Side-chain edits to a minibinder against the putative glyoxalase superfamily protein PhnB

The binder covered a stretch of β-strands and neighbouring loops on PhnB, a putative glyoxalase superfamily protein from the Terrabacteria group. This surface mixed aromatic and aliphatic side chains with charged ones. Nothing was measured in a laboratory: every structure and every effect described here was computed.

Target sequence: MIKVGSMQLWVHDQDEALRFYTEKVGFEVRHDVTLGDMGDFRWLTVGTPGENFELVLMAIPGEPVMDPQTADEVRKLMAKGFAGTLFLSTDDCRASFKELSGRGVEFNEEPHDTPYGVDAGFRDPSGNSVRLTQPNF

Starting binder, 74 residues: GDVDVDENGNVKVTRAPLPPYNDDDDDDDDARLAAQIAAYLSYRYPEPNVERKGSIELDDDGRRVVVIVTRRRR

Backbone model:
Amino acid sequence: MIKVGSMQLWVHDQDEALRFYTEKVGFEVRHDVTLGDMGDFRWLTVGTPGENFELVLMAIPGEPVMDPQTADEVRKLMAKGFAGTLFLSTDDCRASFKELSGRGVEFNEEPHDTPYGVDAGFRDPSGNSVRLTQPNF
Amino acid sequence: GDVDVDENGNVKVTRAPLPPYNDDDDDDDDARLAAQIAAYLSYRYPEPNVERKGSIELDDDGRRVVVIVTRRRR
Repeated sequence: MIKVGSMQLWVHDQDEALRFYTEKVGFEVRHDVTLGDMGDFRWLTVGTPGENFELVLMAIPGEPVMDPQTADEVRKLMAKGFAGTLFLSTDDCRASFKELSGRGVEFNEEPHDTPYGVDAGFRDPSGNSVRLTQPNF
Repeated sequence: GDVDVDENGNVKVTRAPLPPYNDDDDDDDDARLAAQIAAYLSYRYPEPNVERKGSIELDDDGRRVVVIVTRRRR
């Protein structure tokens, strides 16, 4: 049986991303492990309460994994809106919008009707898109 | 450059202590964590003819420690 366990998003600053997803969006920390003998490699994951899926908040790597020019290109593409996309569902998009906005999330798309439900969107501090959808099914 | 190995064929051993947990914590989650980190490092930091394994050990104070062993593949 194949199941989705985790996926990653690139983030510029893991502490900033951690604060955003936990303090503003309401995720919980699952793992936060730093391997001192491998420089600053930090395995940082968050998830929603009551679910096993984990979102890996991964720093854009340096050498030898990624040369500085490539890393800079990734950062520039993310700044242009080509970072990752996380899709979240909610039972009540308008209520979630009020709650998250009250915690300081700036929505670039407020809740609106679509053929598949009510949809809203915001960006995390690294430029990743987050879709918040109340499905009509 | 060349990488030294110990008498057991280990290339590198990396350790990261975990926060203290009580007896109700899930030991299976720790084992999965260690394996996930090892797998990710093998994918992201590939080295020819080596393999990585992740495990959990206890330190002298009884704290759980993630241990990643990089070893020459045979």

The starting design laid its helix across target H31, V33, M38, F41, W43 and M58, while its second strand ran beside target L35 and D37. Each mutant was made from, and compared with, the best design so far, called the baseline. All edits were in the binder.

Y40→R/L41→F was predicted to bind much more weakly, and no reliable complex emerged. In the binder helix, Y40 had rested against target F41, W43 and M58, and L41 against target M38 and F41. A charge on this nonpolar patch or a bulkier ring beside it could have been responsible.

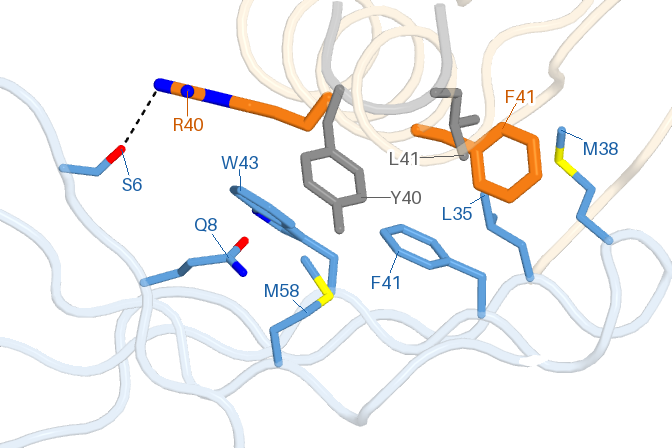
Y40→R/L41→F near target M38, F41, W43 and M58, with old side chains gray, new ones orange and target residues blue. Each close-up shows one of several predicted models, with close polar atoms joined by dashes; only those that persist from model to model count as bonds in the text.

A16→P/I37→Y/L41→K was also expected to hurt badly, leaving the binder's placement uncertain. Binder I37 had fitted against target V33 and W43, where tyrosine may have been too large. Lysine brought charge to the nonpolar contact at binder position 41, and proline removed a backbone NH from the second strand.

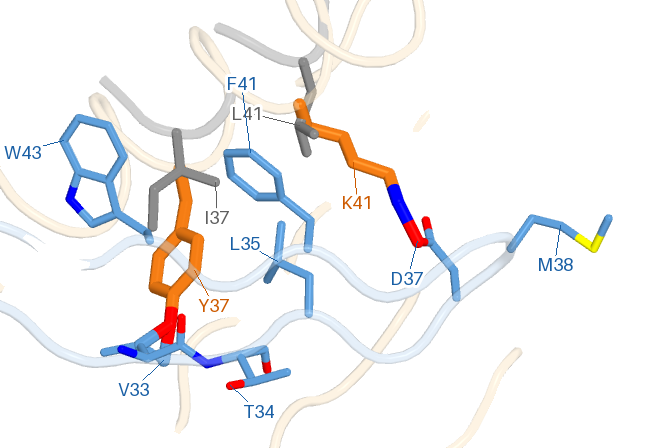
I37→Y/L41→K near target V33, M38, F41 and W43.

With T14→R/L33→A/T70→D, predicted binding was stronger, and this mutant became the baseline. Binder R14 kept threonine's contacts with target L35 and D37, reached M38 and formed a salt bridge with D37, a plausible source of the gain. In the helix, binder A33 still touched target H31, while binder D30 replaced D29 as that histidine's hydrogen-bond partner. Binder V66 met target V33, and position 70 stayed off the interface.

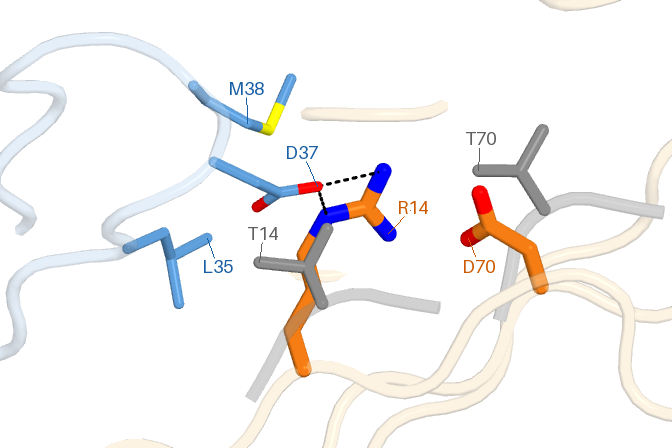
T14→R/T70→D, shown with target L35, D37 and M38.

R14→T/N22→P/A33→L was predicted to bind far more weakly. Restoring the original residues at binder positions 14 and 33 removed the salt bridge to target D37, along with the D30 and V66 contacts just gained. This supported the value of R14 and A33 together, although the loop proline, which had no lasting target contact, may also have contributed.

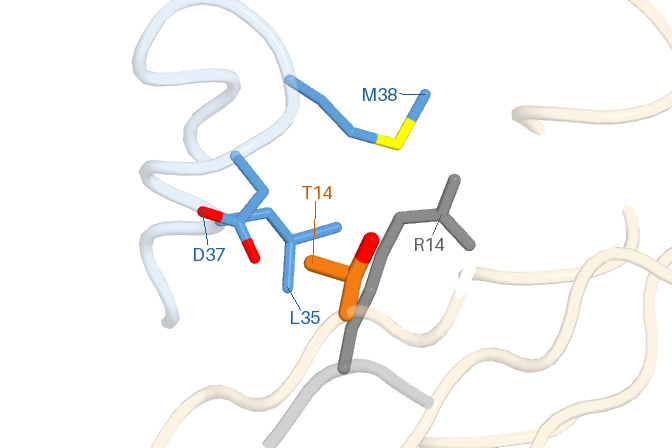
R14→T beside target L35, D37 and M38.

For A16→P/P19→A, predicted binding was much weaker, with no dependable binding geometry. Binder A16 had only grazed target V33, T34 and L35, and binder P19 had only brushed target D32. Such light contacts explained little, but both mutants carrying P16 fared badly, suggesting that proline distorted the strand.

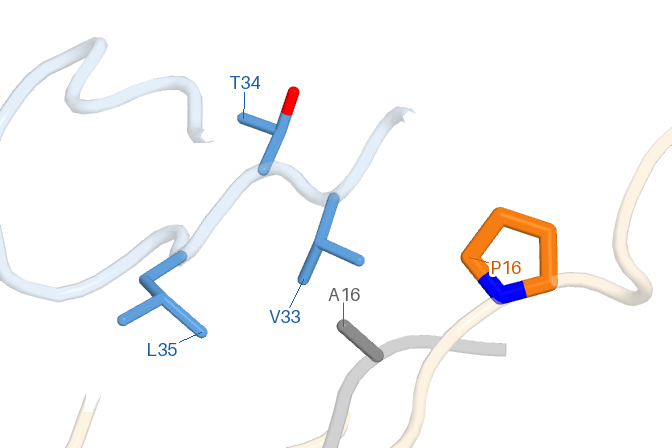
A16→P, overlaid on the earlier design's pose, near target V33, T34 and L35.

Q36→L/Y45→N was expected to hurt. In the binder helix, leucine still lay against target W43 but could not keep glutamine's hydrogen bond to target S6. Just past the helix, binder N45 retained target P64 and V65 but lost M38, probably being too short and polar to replace the ring. Binder D29 also sat near the like-charged target E54.

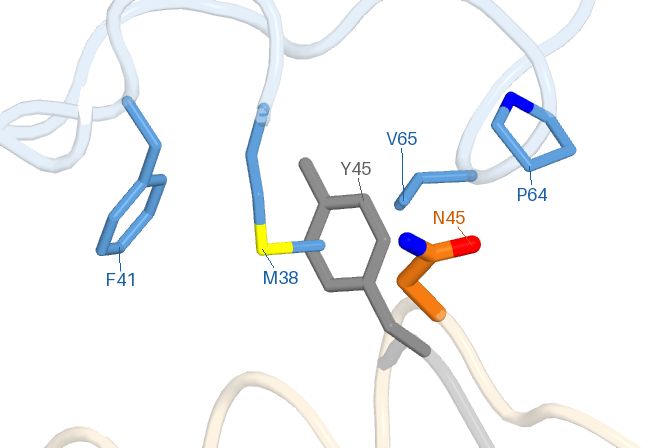
Y45→N near target M38, F41, P64 and V65.

D29→S/D30→E/V66→Q made predicted binding far weaker, and the complex could not be modelled with confidence. In the baseline, binder D29 formed a salt bridge with target R30, binder D30 hydrogen-bonded to target H31, and binder V66 touched target V33. Glutamate may have overshot the histidine, and polar glutamine may have suited the valine poorly.

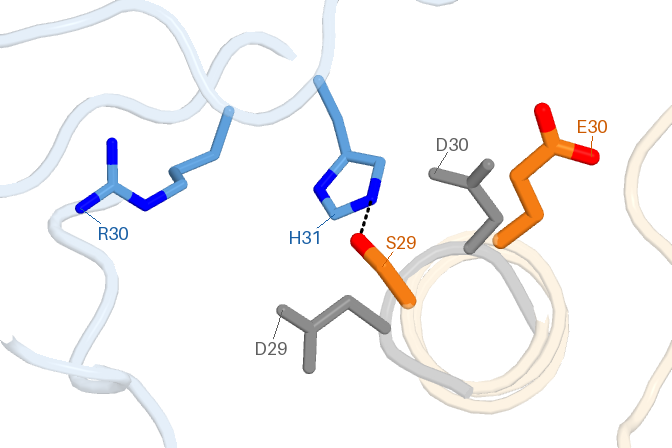
D29→S/D30→E beside target R30 and H31.

K12→R/D29→A/Q36→N was predicted to bind more tightly and was carried forward. Binder positions 12 and 29 gave up their salt bridges to target D37 and R30, and N36 stayed against target W43 without the bond to S6, so none of these polar links was essential. Binder V3 gained contact with target D37, and binder P19 with target D32. Removing an acid near target E54 may have helped, but the contacts gave no clear explanation.

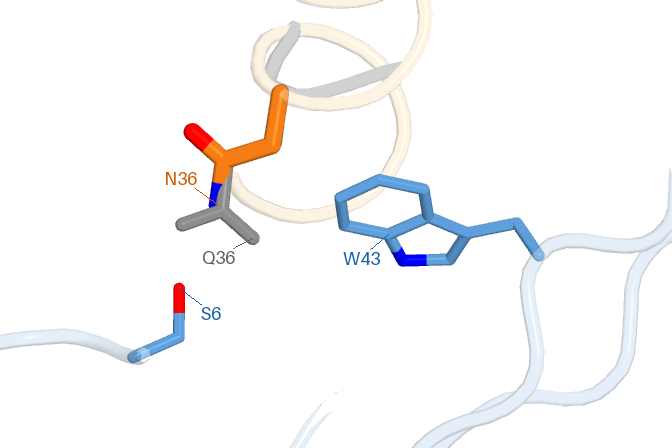
Q36→N near target S6 and W43.

G1→S/P19→R was expected to help, and it became the next baseline. Where the binder's loop proline had simply leaned on target D32, arginine hydrogen-bonded to target H31 and the backbone of R30. Neighbouring binder L18 now touched target H31 and formed a backbone-to-backbone hydrogen bond with D32. Since S1 made no steady contact, the loop's closer fit to the target strand was the likelier cause.

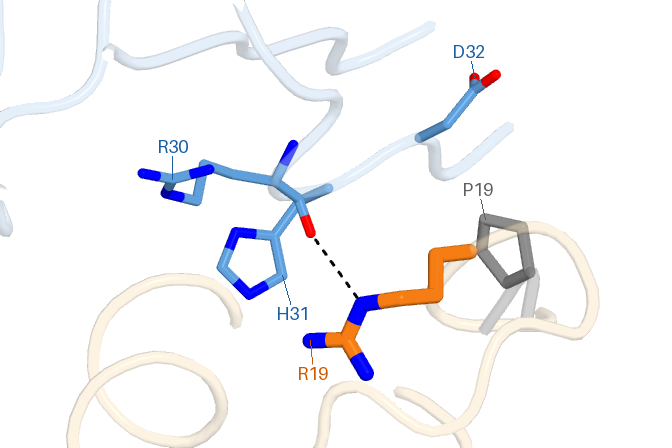
P19→R beside target R30, H31 and D32.

A29→F/D30→I/Y45→R was predicted to bind much more weakly and yielded no trustworthy arrangement. Isoleucine could not reproduce binder D30's hydrogen bond to target H31, and phenylalanine added bulk near target H31 and E54. Arginine placed a charge where binder Y45 had covered the nonpolar target M38, P64 and V65. Any of these could have been costly.

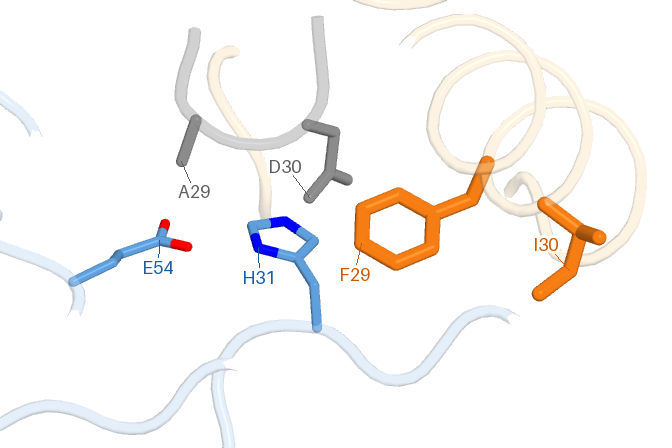
A29→F/D30→I, overlaid on the earlier design's pose, near target H31 and E54.

D27→A/R44→Y/Y45→M left predicted binding essentially unchanged, and the baseline was kept. Binder M45 preserved tyrosine's contacts and added target F41, suggesting that a long nonpolar chain could stand in for the ring. Binder Y44 touched target V65 as arginine had, and position 27 remained off the interface. Binder R19 lost its hydrogen bonds to target R30 and H31, possibly offsetting a gain.

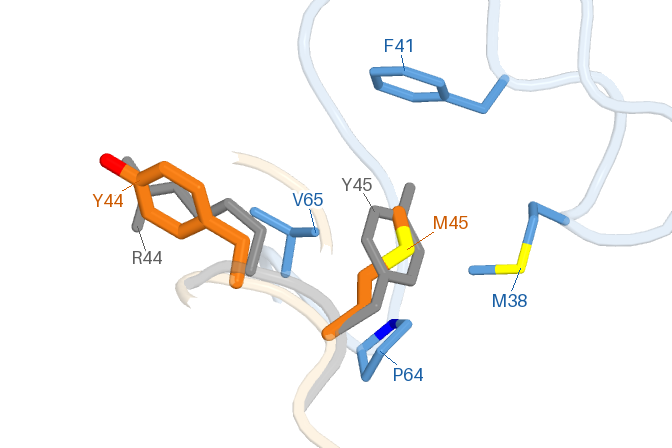
R44→Y/Y45→M near target M38, F41, P64 and V65.

Predicted binding was stronger for L18→I/E51→T/I56→V, which replaced the baseline. Binder I18 lay against target V33, a good nonpolar match, where leucine had faced H31. The backbone hydrogen bond to target D32 passed to binder R19, which released target R30 and H31. Binder positions 51 and 56, in the third strand, had no steady target contact, though they may have acted through the fold.

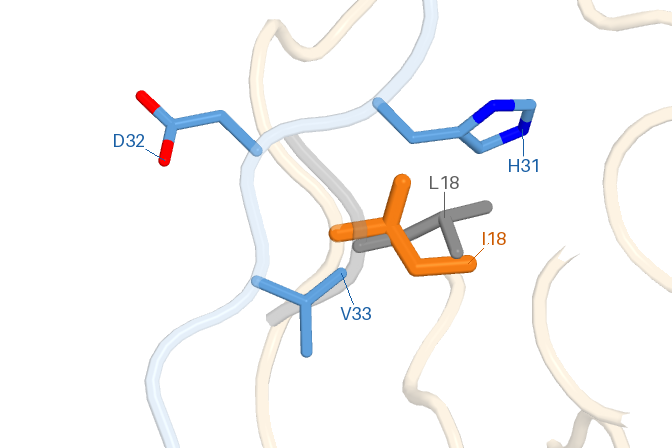
L18→I beside target H31, D32 and V33.

R14→F/I37→L/Y40→W was expected to hurt severely. Binder F14 could not form the salt bridge with target D37, and binder L37 kept target W43 but lost V33. Binder W40 left target F41, reaching M7, Q8 and V56 and hydrogen-bonding to S6. The binder's hydrogen bonds to target H31 and D32 also disappeared, so the larger ring may have won its new contacts by shifting the binder.

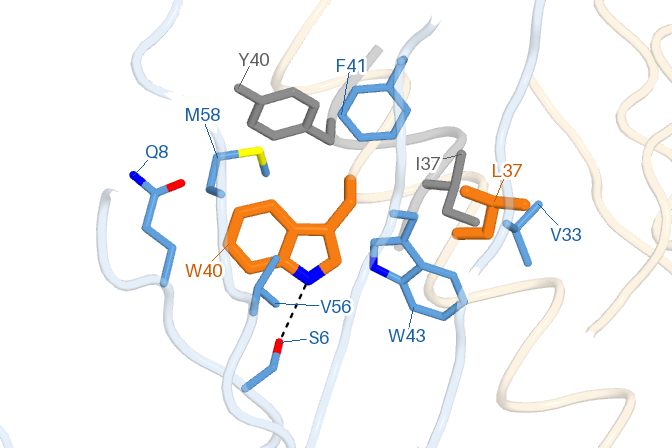
I37→L/Y40→W near target S6, Q8, V33, F41, W43 and M58.

V3→Y/Y45→I/V66→Y was predicted to bind far more weakly. Binder Y3, in the first strand, lost target D37, and binder I45 fell short of target M38, as asparagine had. Binder Y66 still touched target V33, but binder I18 no longer did, perhaps crowded out by the ring. Binder L41 also lost contact with target L35.

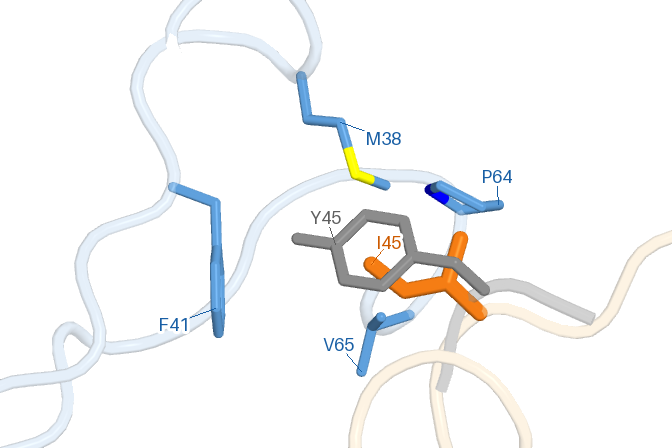
Y45→I near target M38, F41, P64 and V65.

With R19→H/P20→V/D30→E, predicted binding was weaker. Binder H19 kept the backbone bond to target D32 but no longer nestled against that residue. Binder V20 gave up proline's contact with target V29, which binder Y21 took over. Binder E30 lost the hydrogen bond to target H31, consistent with aspartate having the better length.

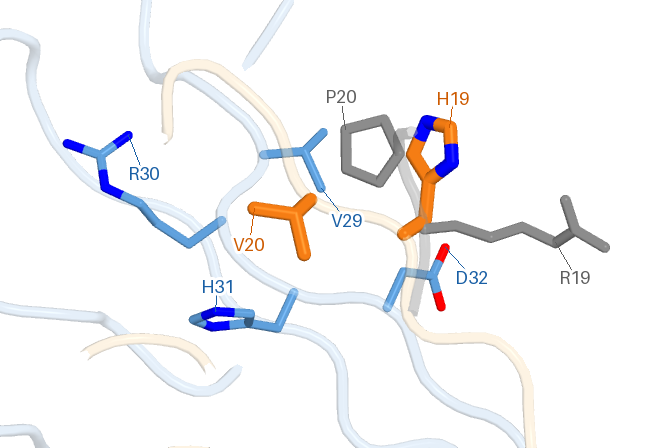
R19→H/P20→V beside target V29, R30, H31 and D32.

R19→P/R44→Y/V65→E was likewise expected to hurt. Lacking a backbone NH, binder P19 lost the hydrogen bond to target D32, and its neighbours I18 and P20 slipped off target V33 and V29. Binder Y44 had appeared in a neutral mutant and binder E65 had no steady target contact, which pointed tentatively to the proline.

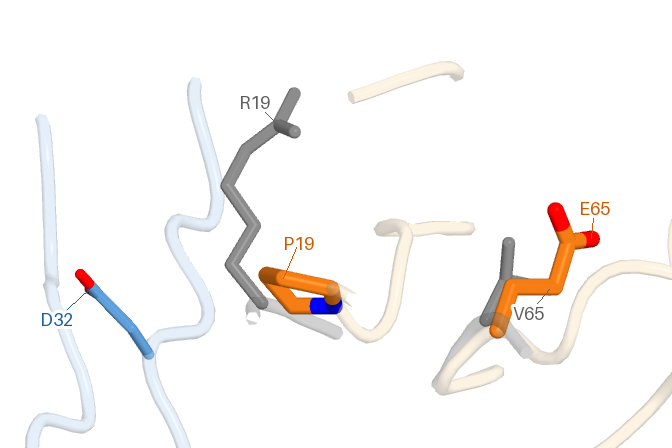
R19→P/V65→E, shown with target D32.

V3→K/I37→Q was predicted to bind much more weakly, and its position on the target was unresolved. Lysine might have complemented target D37, which binder V3 had touched, but no benefit was evident. Glutamine put a polar amide where binder I37 had met target V33 and W43, probably a poor exchange.

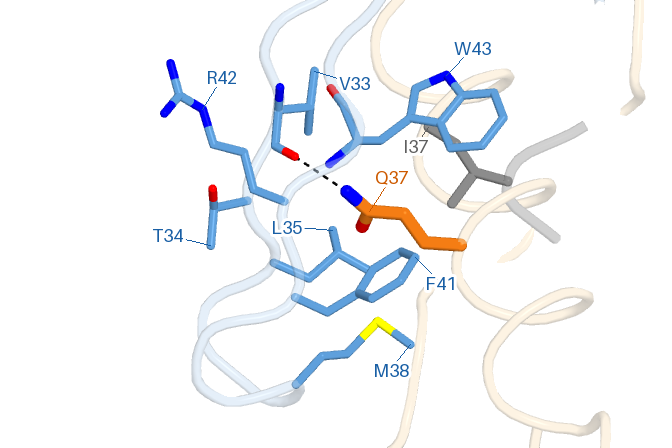
I37→Q near target V33, L35, F41 and W43.

For R19→N/A29→P/I37→T, predicted binding was far weaker. Binder N19 lost the backbone bond to target D32, and the smaller, more polar T37 left target V33 and only skimmed W43. New hydrogen bonds from binder P29's backbone to target H31 and from binder Y21 to target R30 apparently did not compensate.

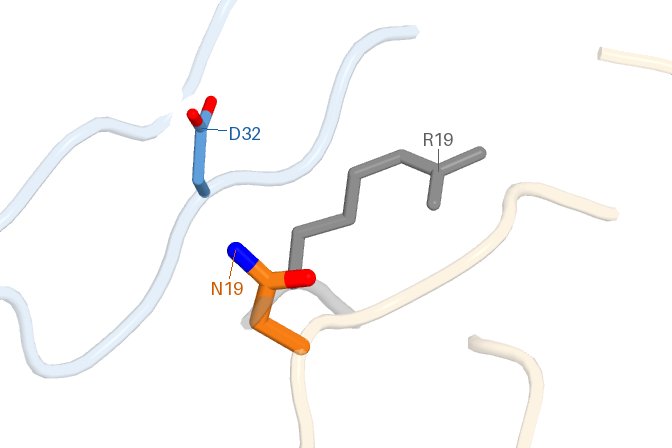
R19→N beside target D32.

V3→A/L41→R was expected to hurt greatly, and no credible complex was obtained. Alanine shortened the binder side chain that had touched target D37. Arginine put a charge where binder L41 had sat among target L35, M38 and F41, echoing the earlier mutant with lysine there.

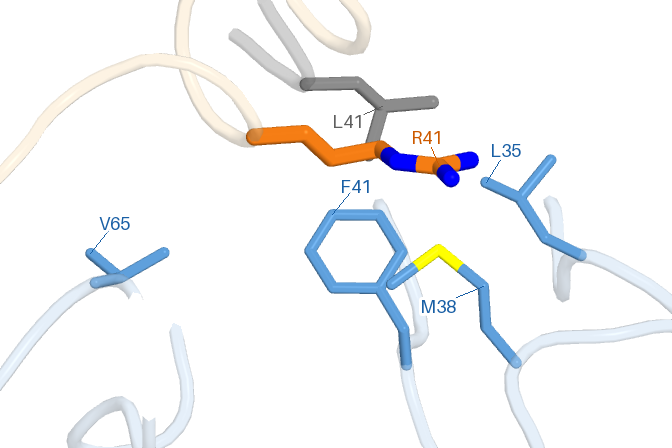
L41→R near target L35, M38, F41 and V65.

The best design overall carried G1→S/K12→R/T14→R/L18→I/P19→R/D29→A/L33→A/Q36→N/E51→T/I56→V/T70→D. It was predicted to bind much more tightly than the starting design, with a confidently modelled interface.

Final binder: SDVDVDENGNVRVRRAPIRPYNDDDDDDADARAAANIAAYLSYRYPEPNVTRKGSVELDDDGRRVVVIVDRRRR

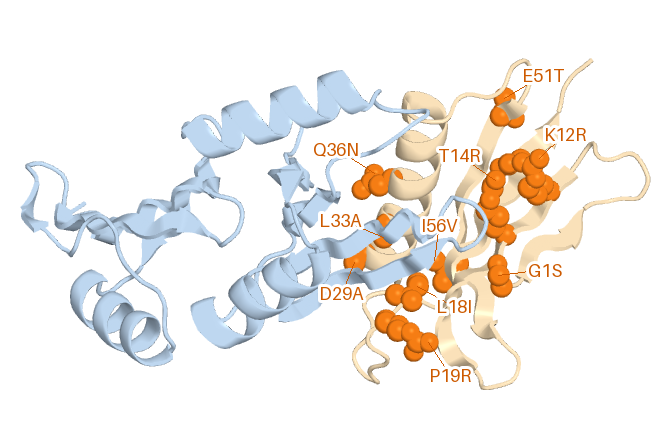
The whole final complex, with the target pale blue, the binder pale orange and side chains that differ from the start as orange spheres.

Although edits always came in groups and none was tested alone, the predictions favored a closely fitted nonpolar core: binder I37 against target V33 and W43, Y40 against target F41, W43 and M58, and L41 against target L35, M38 and F41. Every mutant that changed one of these three fared much worse. Binder position 45 appeared to need a largely nonpolar side chain long enough to reach target M38, such as tyrosine or methionine, while position 44 accepted arginine or tyrosine.

Around that core, the predictions favored binder R14 paired with target D37, D30 hydrogen-bonded to target H31, and alanines at binder positions 29 and 33. They also favored binder V3 beside target D37, and I18 and V66 against target V33, with binder R19 bonded backbone-to-backbone with target D32 and P20 on target V29. They disfavored charge, polarity or extra bulk in the core, replacement of binder D30, and proline at binder position 16 or 19.